# Mutations in a minibinder against a Streptomyces STAS domain-containing protein

The target was a STAS domain-containing protein from Streptomyces.

Target sequence: MDAIKPAVMHITGRITPADVPRLCEELRHLLRDDGTGGGAPCEVFCDVGGLAQVNLAAVDALARLHLTARRHGSRLRLRNAGPDLLTLLDLVGLPELADAA

Starting binder sequence: SYNDEALARGEKIPPENVEEALEEAEEIVEALREMGSVAYMILKRIVEKVKKGISKEEARLHYSIAKMGFKESKERKLKEGFAILTGILAALA

Folding the sequences together gives this model.
Amino acid sequence: MDAIKPAVMHITGRITPADVPRLCEELRHLLRDDGTGGGAPCEVFCDVGGLAQVNLAAVDALARLHLTARRHGSRLRLRNAGPDLLTLLDLVGLPELADAA
Amino acid sequence: SYNDEALARGEKIPPENVEEALEEAEEIVEALREMGSVAYMILKRIVEKVKKGISKEEARLHYSIAKMGFKESKERKLKEGFAILTGILAALA
């Protein structure tokens, strides 16, 4: 029996505002319950280790992904966030994205 | 009143001028209080943290954020605020 495999998405490269709708749709796809079992995942991990730079568009994307997950009864959690991104997330009121549960 | 590009490149606000520069940053935050952007939130929160007192390590982390805010903000007053913050944080780091 497989361990429950967490839903994981990756954010890589330099994020622009045009990327935000695409990232949100990717998350919505991960959160869809297409009737095969269990409902939407309780958590989705977002690996940000591939970000080329921490910029405002990346923070905006993460904020919108956070809200999207919450609307689906799920929680977005980050992996591989650097100190600059963690500081930005705290500044915009999203420190829970970086919490270790 | 400040050379925004020089501050964004890493020029420090002289330590004796930091308090005055912080007052100018606060005026910018008040002037923009109706703005609902991520950049404004970041600007406001860094100004608040500097007012309360900030460690050298925190100053270094916020310095890179203020530079990013200057580079990426499109609103002129936001860019001005981030430039001033960059200069203050360089002086405090």

All structures and binding effects described here were predicted, and none was measured.

Step 1. Ile65Phe changed a residue in binder helix 4 that lay against the target's Thr87, Leu88 and Leu91. The mutation was computed to be favorable and entered the working design. The ring rested on Thr87 and Leu88 but not Leu91, and probably covered this stretch of target helix better with its broad face.

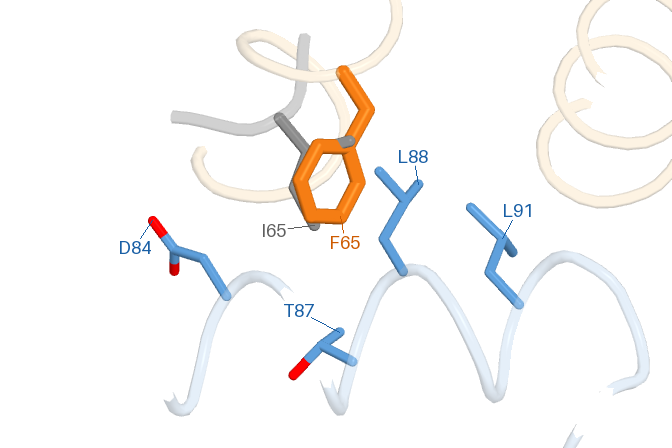
Ile65Phe, with the old side chain in gray, the new one in orange, and target residues Asp84, Thr87, Leu88 and Leu91 in blue. Only one of the repeated predictions is pictured each time, with dashes for its possible hydrogen bonds; the discussion ignores those that don't recur across predictions.

Step 2. Val38Asn put an amide in helix 3, where valine had touched the target's Val59 and Asp60. It came out far behind in the prediction. No reliable bound arrangement emerged, possibly because asparagine would have to shed water to sit against Val59.

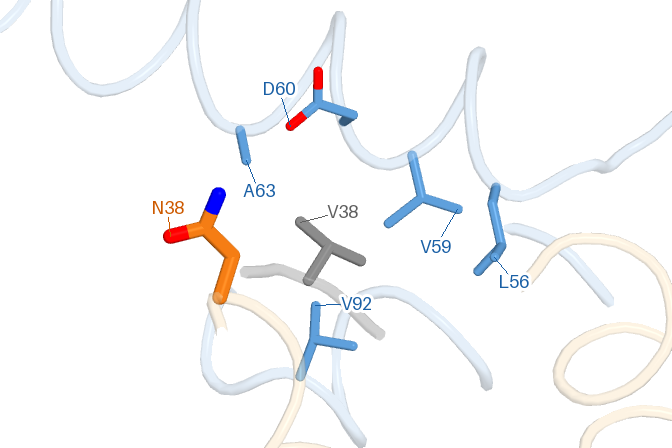
Val38Asn laid onto the working design's pose, near target Val59, Asp60 and Ala63.

Step 3. Met41Val shortened the helix 3 side chain that reached target Val92. This was computed to be strongly unfavorable, and the binder could not be placed with confidence. Valine may have been too short to span the gap, and it also suits a helix less well.

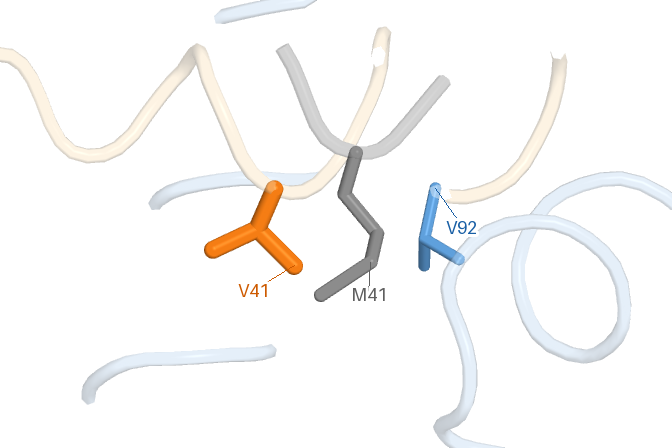
Met41Val beside target Val92.

Step 4. Arg45Glu+Lys49Arg altered two helix 3 residues that leaned on target Leu91, with Arg45 also hydrogen-bonding to its backbone. The pair came out far behind in the prediction and gave no trustworthy complex. Glutamate cannot donate arginine's hydrogen bond, a plausible cause, although neither mutation was tried alone.

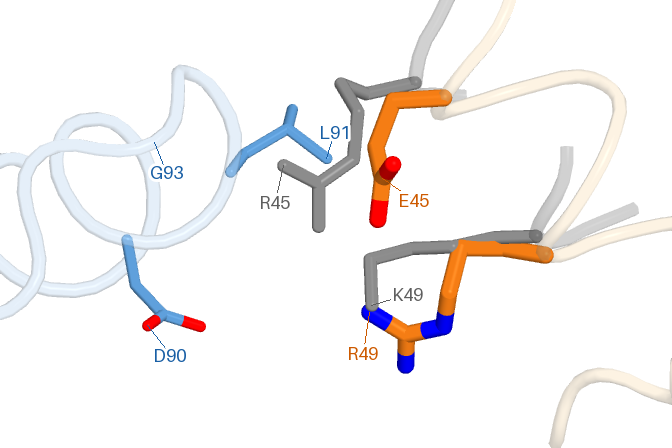
Arg45Glu+Lys49Arg superimposed on the working design's pose, with target Asp90, Leu91 and Gly93.

Step 5. Ile42Glu+Arg45Ile, also in helix 3, replaced the isoleucine touching target Leu88 and Val92 and the arginine bonded to target Leu91. The computed effect was highly unfavorable, with the binding mode left uncertain. Either burying a charge among nonpolar residues or removing the hydrogen bond could have been responsible.

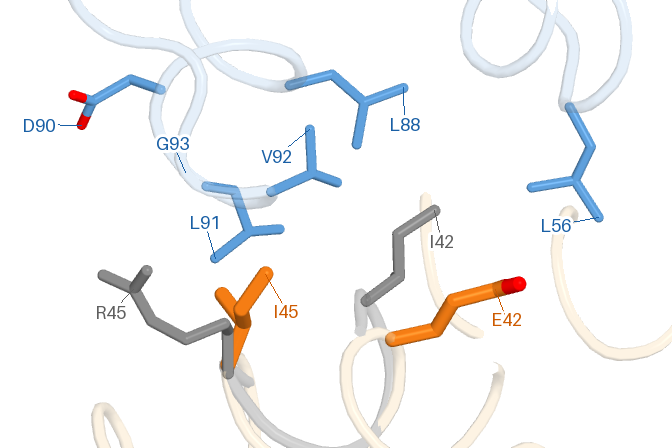
Ile42Glu+Arg45Ile laid onto the working design's pose, facing target Leu88, Leu91 and Val92.

Step 6. Met41Leu offered target Val92 another nonpolar partner in place of methionine. In the prediction it came out far behind, without a dependable docking position. Since both valine and leucine fared poorly, the site seemed to need methionine's reach or unbranched shape as well as its hydrophobicity.

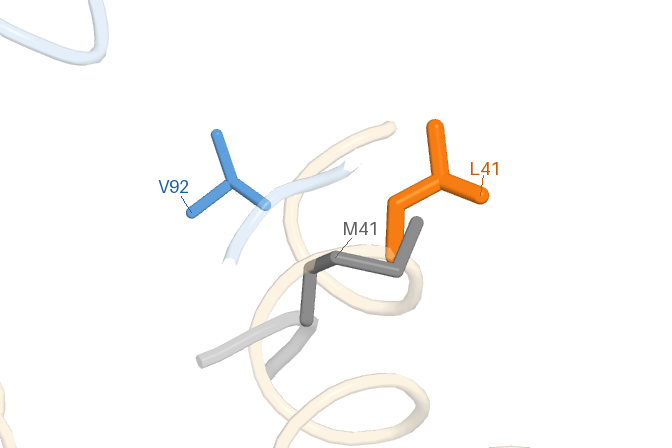
Met41Leu next to target Val92.

Step 7. Phe65Val exchanged the ring lying on target Thr87 and Leu88 for a small branched side chain. It was computed to be unfavorable, so phenylalanine stayed. Valine touched Leu88 and Leu91 but lost Thr87, and presumably filled the space less completely.

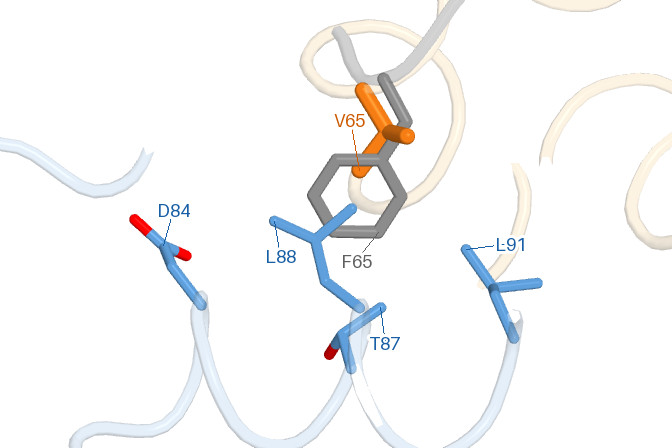
Phe65Val with target Asp84, Thr87, Leu88 and Leu91.

Step 8. Gly69Trp added an indole in helix 4, where glycine only grazed target Leu56. The variant came out far behind in the prediction, and no convincing complex formed. The likeliest reading was that the helix passed too close to the target here to admit so large a group.

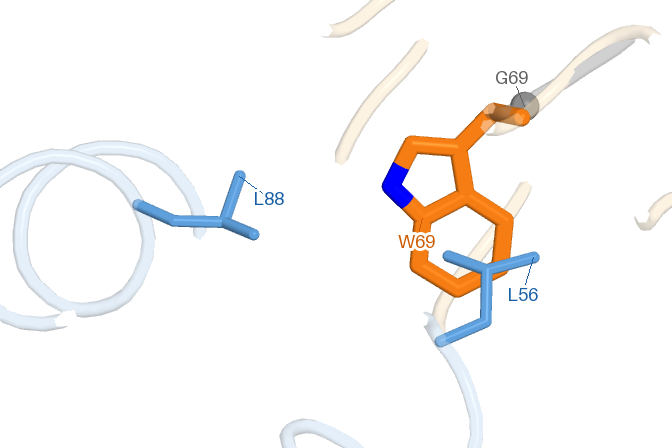
Gly69Trp superimposed on the working design's pose, near target Leu56 and Leu88.

Step 9. Leu61Arg placed a positive charge at a helix 4 position that contacted target Thr87. This came out ahead in the prediction and was carried forward. Arginine also touched Thr87, so its contacts did not explain the gain. A charge may have suited the neighborhood of target Asp84, though no salt bridge appeared.

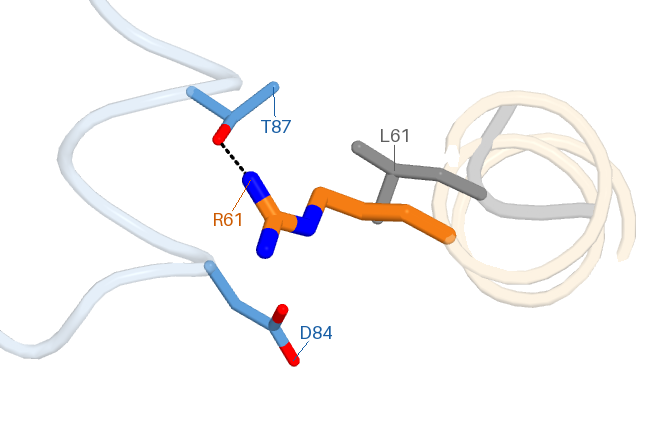
Leu61Arg beside target Asp84 and Thr87.

Step 10. Ser64Lys+Ser73Val changed a helix 4 serine with no consistent target partner and a loop serine that brushed target Leu56. Together they were computed to be favorable, and both joined the working design. Lys64 lay against target Asp84 and formed a salt bridge with it, while Val73 still only brushed Leu56. Elsewhere, Arg61 let go of target Thr87, and Phe65 lost a contact it had regained with target Leu91. The salt bridge was an attractive explanation, but the two mutations were never separated.

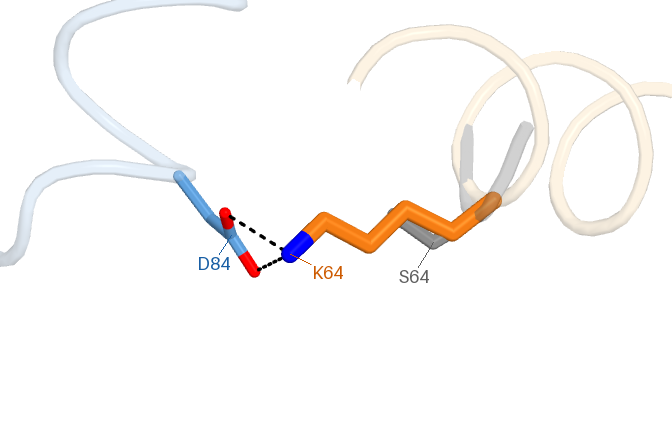
Ser64Lys with target Asp84.

Step 11. Glu72His replaced a helix 4 glutamate that sat against target Asn55 and Leu56 and hydrogen-bonded to the Leu56 backbone. The change was computed to be strongly unfavorable. Histidine still touched Leu56 but lost both Asn55 and the hydrogen bond. A carboxylate was probably the better partner for an exposed backbone NH at the start of a target helix.

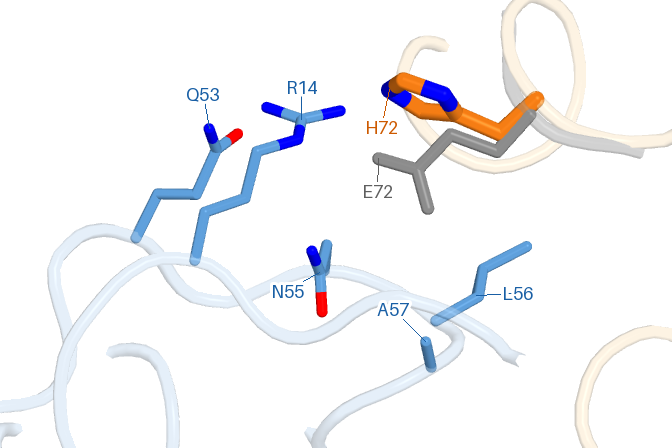
Glu72His near target Gln53, Asn55, Leu56 and Ala57.

Step 12. Ala39Val+His62Asn changed a helix 3 contact with target Leu56 and a helix 4 contact with target Leu91. This variant came out far behind the working design in the prediction. Val39 kept Leu56 and Arg61 recovered target Thr87, but Asn62 scarcely reached Leu91. Looser packing around Leu91, crowding by valine, or both may have caused the drop.

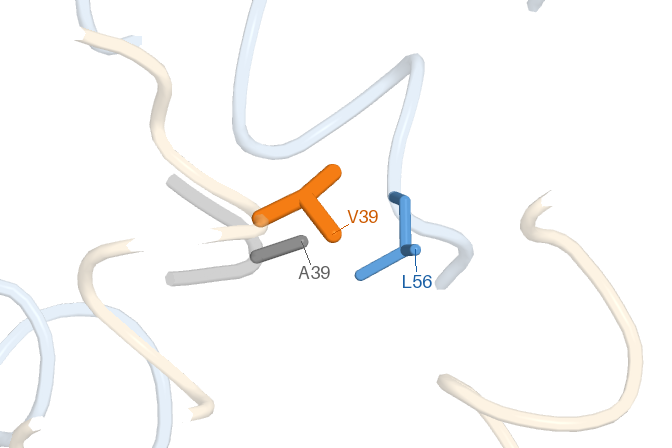
Ala39Val beside target Leu56.

Step 13. Phe65Met substituted a flexible chain for the ring, which by then touched target Asp84, Thr87 and Leu88. Methionine came out behind in the prediction. It held Asp84 and Leu88 and traded Thr87 for Leu91, suggesting that length was no substitute for a flat, rigid surface.

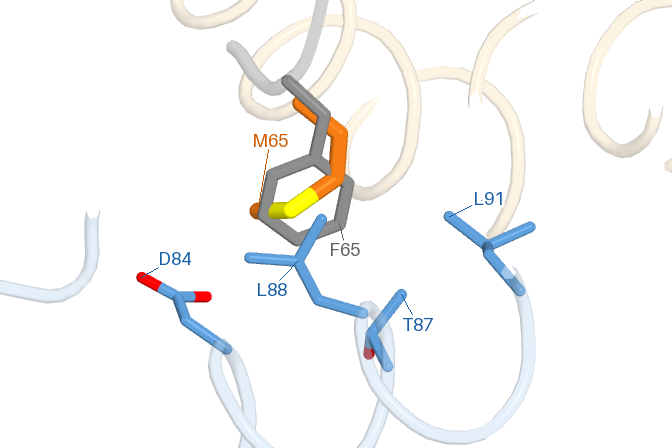
Phe65Met among target Asp84, Thr87, Leu88 and Leu91.

Step 14. Val50Ala+Phe65Ile trimmed a helix 3 residue with no lasting target contact and restored isoleucine where the ring met target Asp84, Thr87 and Leu88. The combination was computed to be unfavorable. Ala50 found no steady partner either, and Ile65 exchanged Asp84 for Leu91. The binder's Ile42 also picked up Leu91, while Arg45 lost its hydrogen bond to that residue. This fitted a preference for phenylalanine at 65, although Ala50 may have contributed.

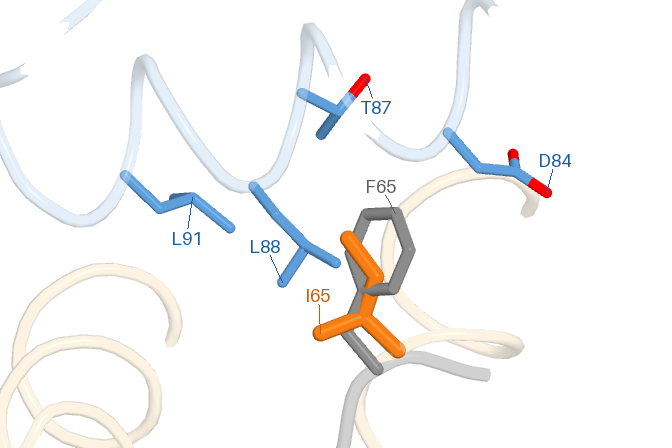
Phe65Ile facing target Asp84, Thr87, Leu88 and Leu91.

Step 15. Val38His+Ile42Arg brought larger, polar side chains into helix 3, where valine met target Val59 and Asp60 and isoleucine met target Leu88 and Val92. In the prediction the pair came out far behind, with no credible placement on the target. Bulk and polarity probably both disturbed this largely nonpolar patch, though each mutation's share was unknown.

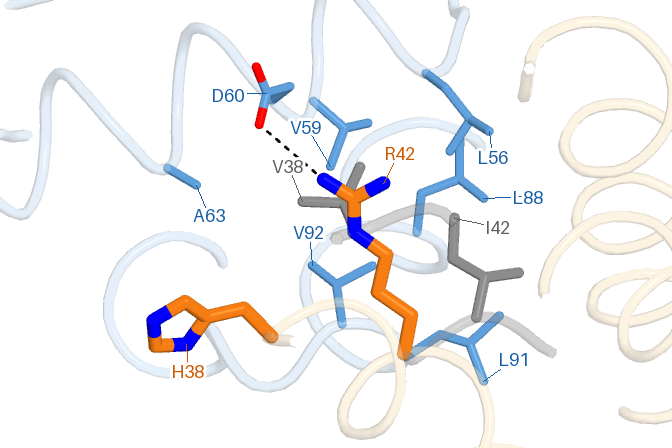
Val38His+Ile42Arg laid onto the working design's pose, with target Val59, Asp60, Leu88 and Val92.

Step 16. Val38Ile added one carbon to the side chain resting on target Val59 and Asp60. It was computed to be unfavorable and was not kept. Isoleucine retained both partners and reached target Ala63, and Arg61 regained target Thr87, so the contacts did not account for the loss. The site may have been too snug for anything larger than valine.

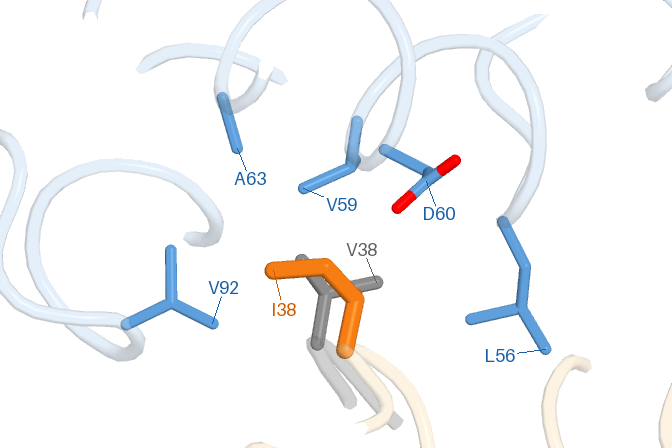
Val38Ile near target Val59, Asp60 and Ala63.

The best design carried Leu61Arg+Ser64Lys+Ile65Phe+Ser73Val. It came out far ahead of the start in the prediction, and its interface was modelled with confidence.

Final binder sequence: SYNDEALARGEKIPPENVEEALEEAEEIVEALREMGSVAYMILKRIVEKVKKGISKEEARRHYKFAKMGFKEVKERKLKEGFAILTGILAALA

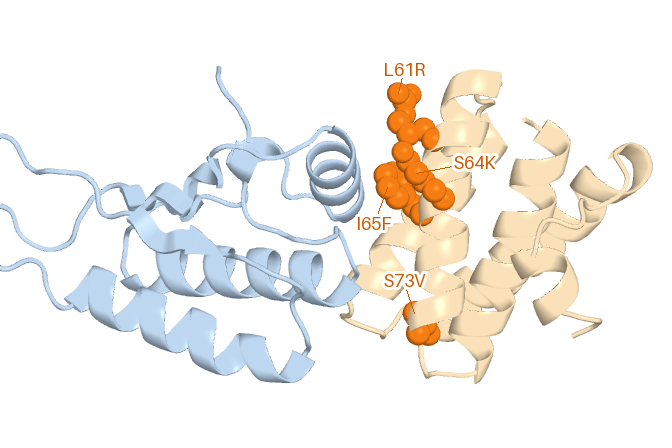
The whole final complex, with the target in pale blue, the binder in pale orange, and side chains that differ from the start as orange spheres.

The predictions favored a binder whose helices 3 and 4 fitted closely over the target's nonpolar Leu56, Val59, Leu88, Leu91 and Val92. On the binder, that meant a compact valine at 38, a long, unbranched methionine at 41 and an aromatic ring at 65. Small Ala39, nonpolar Ile42, and His62 and Lys49 against target Leu91 also appeared worth keeping, though they were changed only in pairs. Ile46 and Met68 added packing but were never varied.

Among polar contacts, the predictions favored Glu72 bonded to the backbone of target Leu56, along with arginine at binder position 61. Paired mutations gave less direct support for Arg45 on the backbone of target Leu91 and Lys64 opposite target Asp84. The changes to avoid, as computed, were polar or larger groups at binder positions 38 and 42, branched replacements for Met41, a bulky side chain at Gly69, and loss of the ring at 65 or the carboxylate at 72.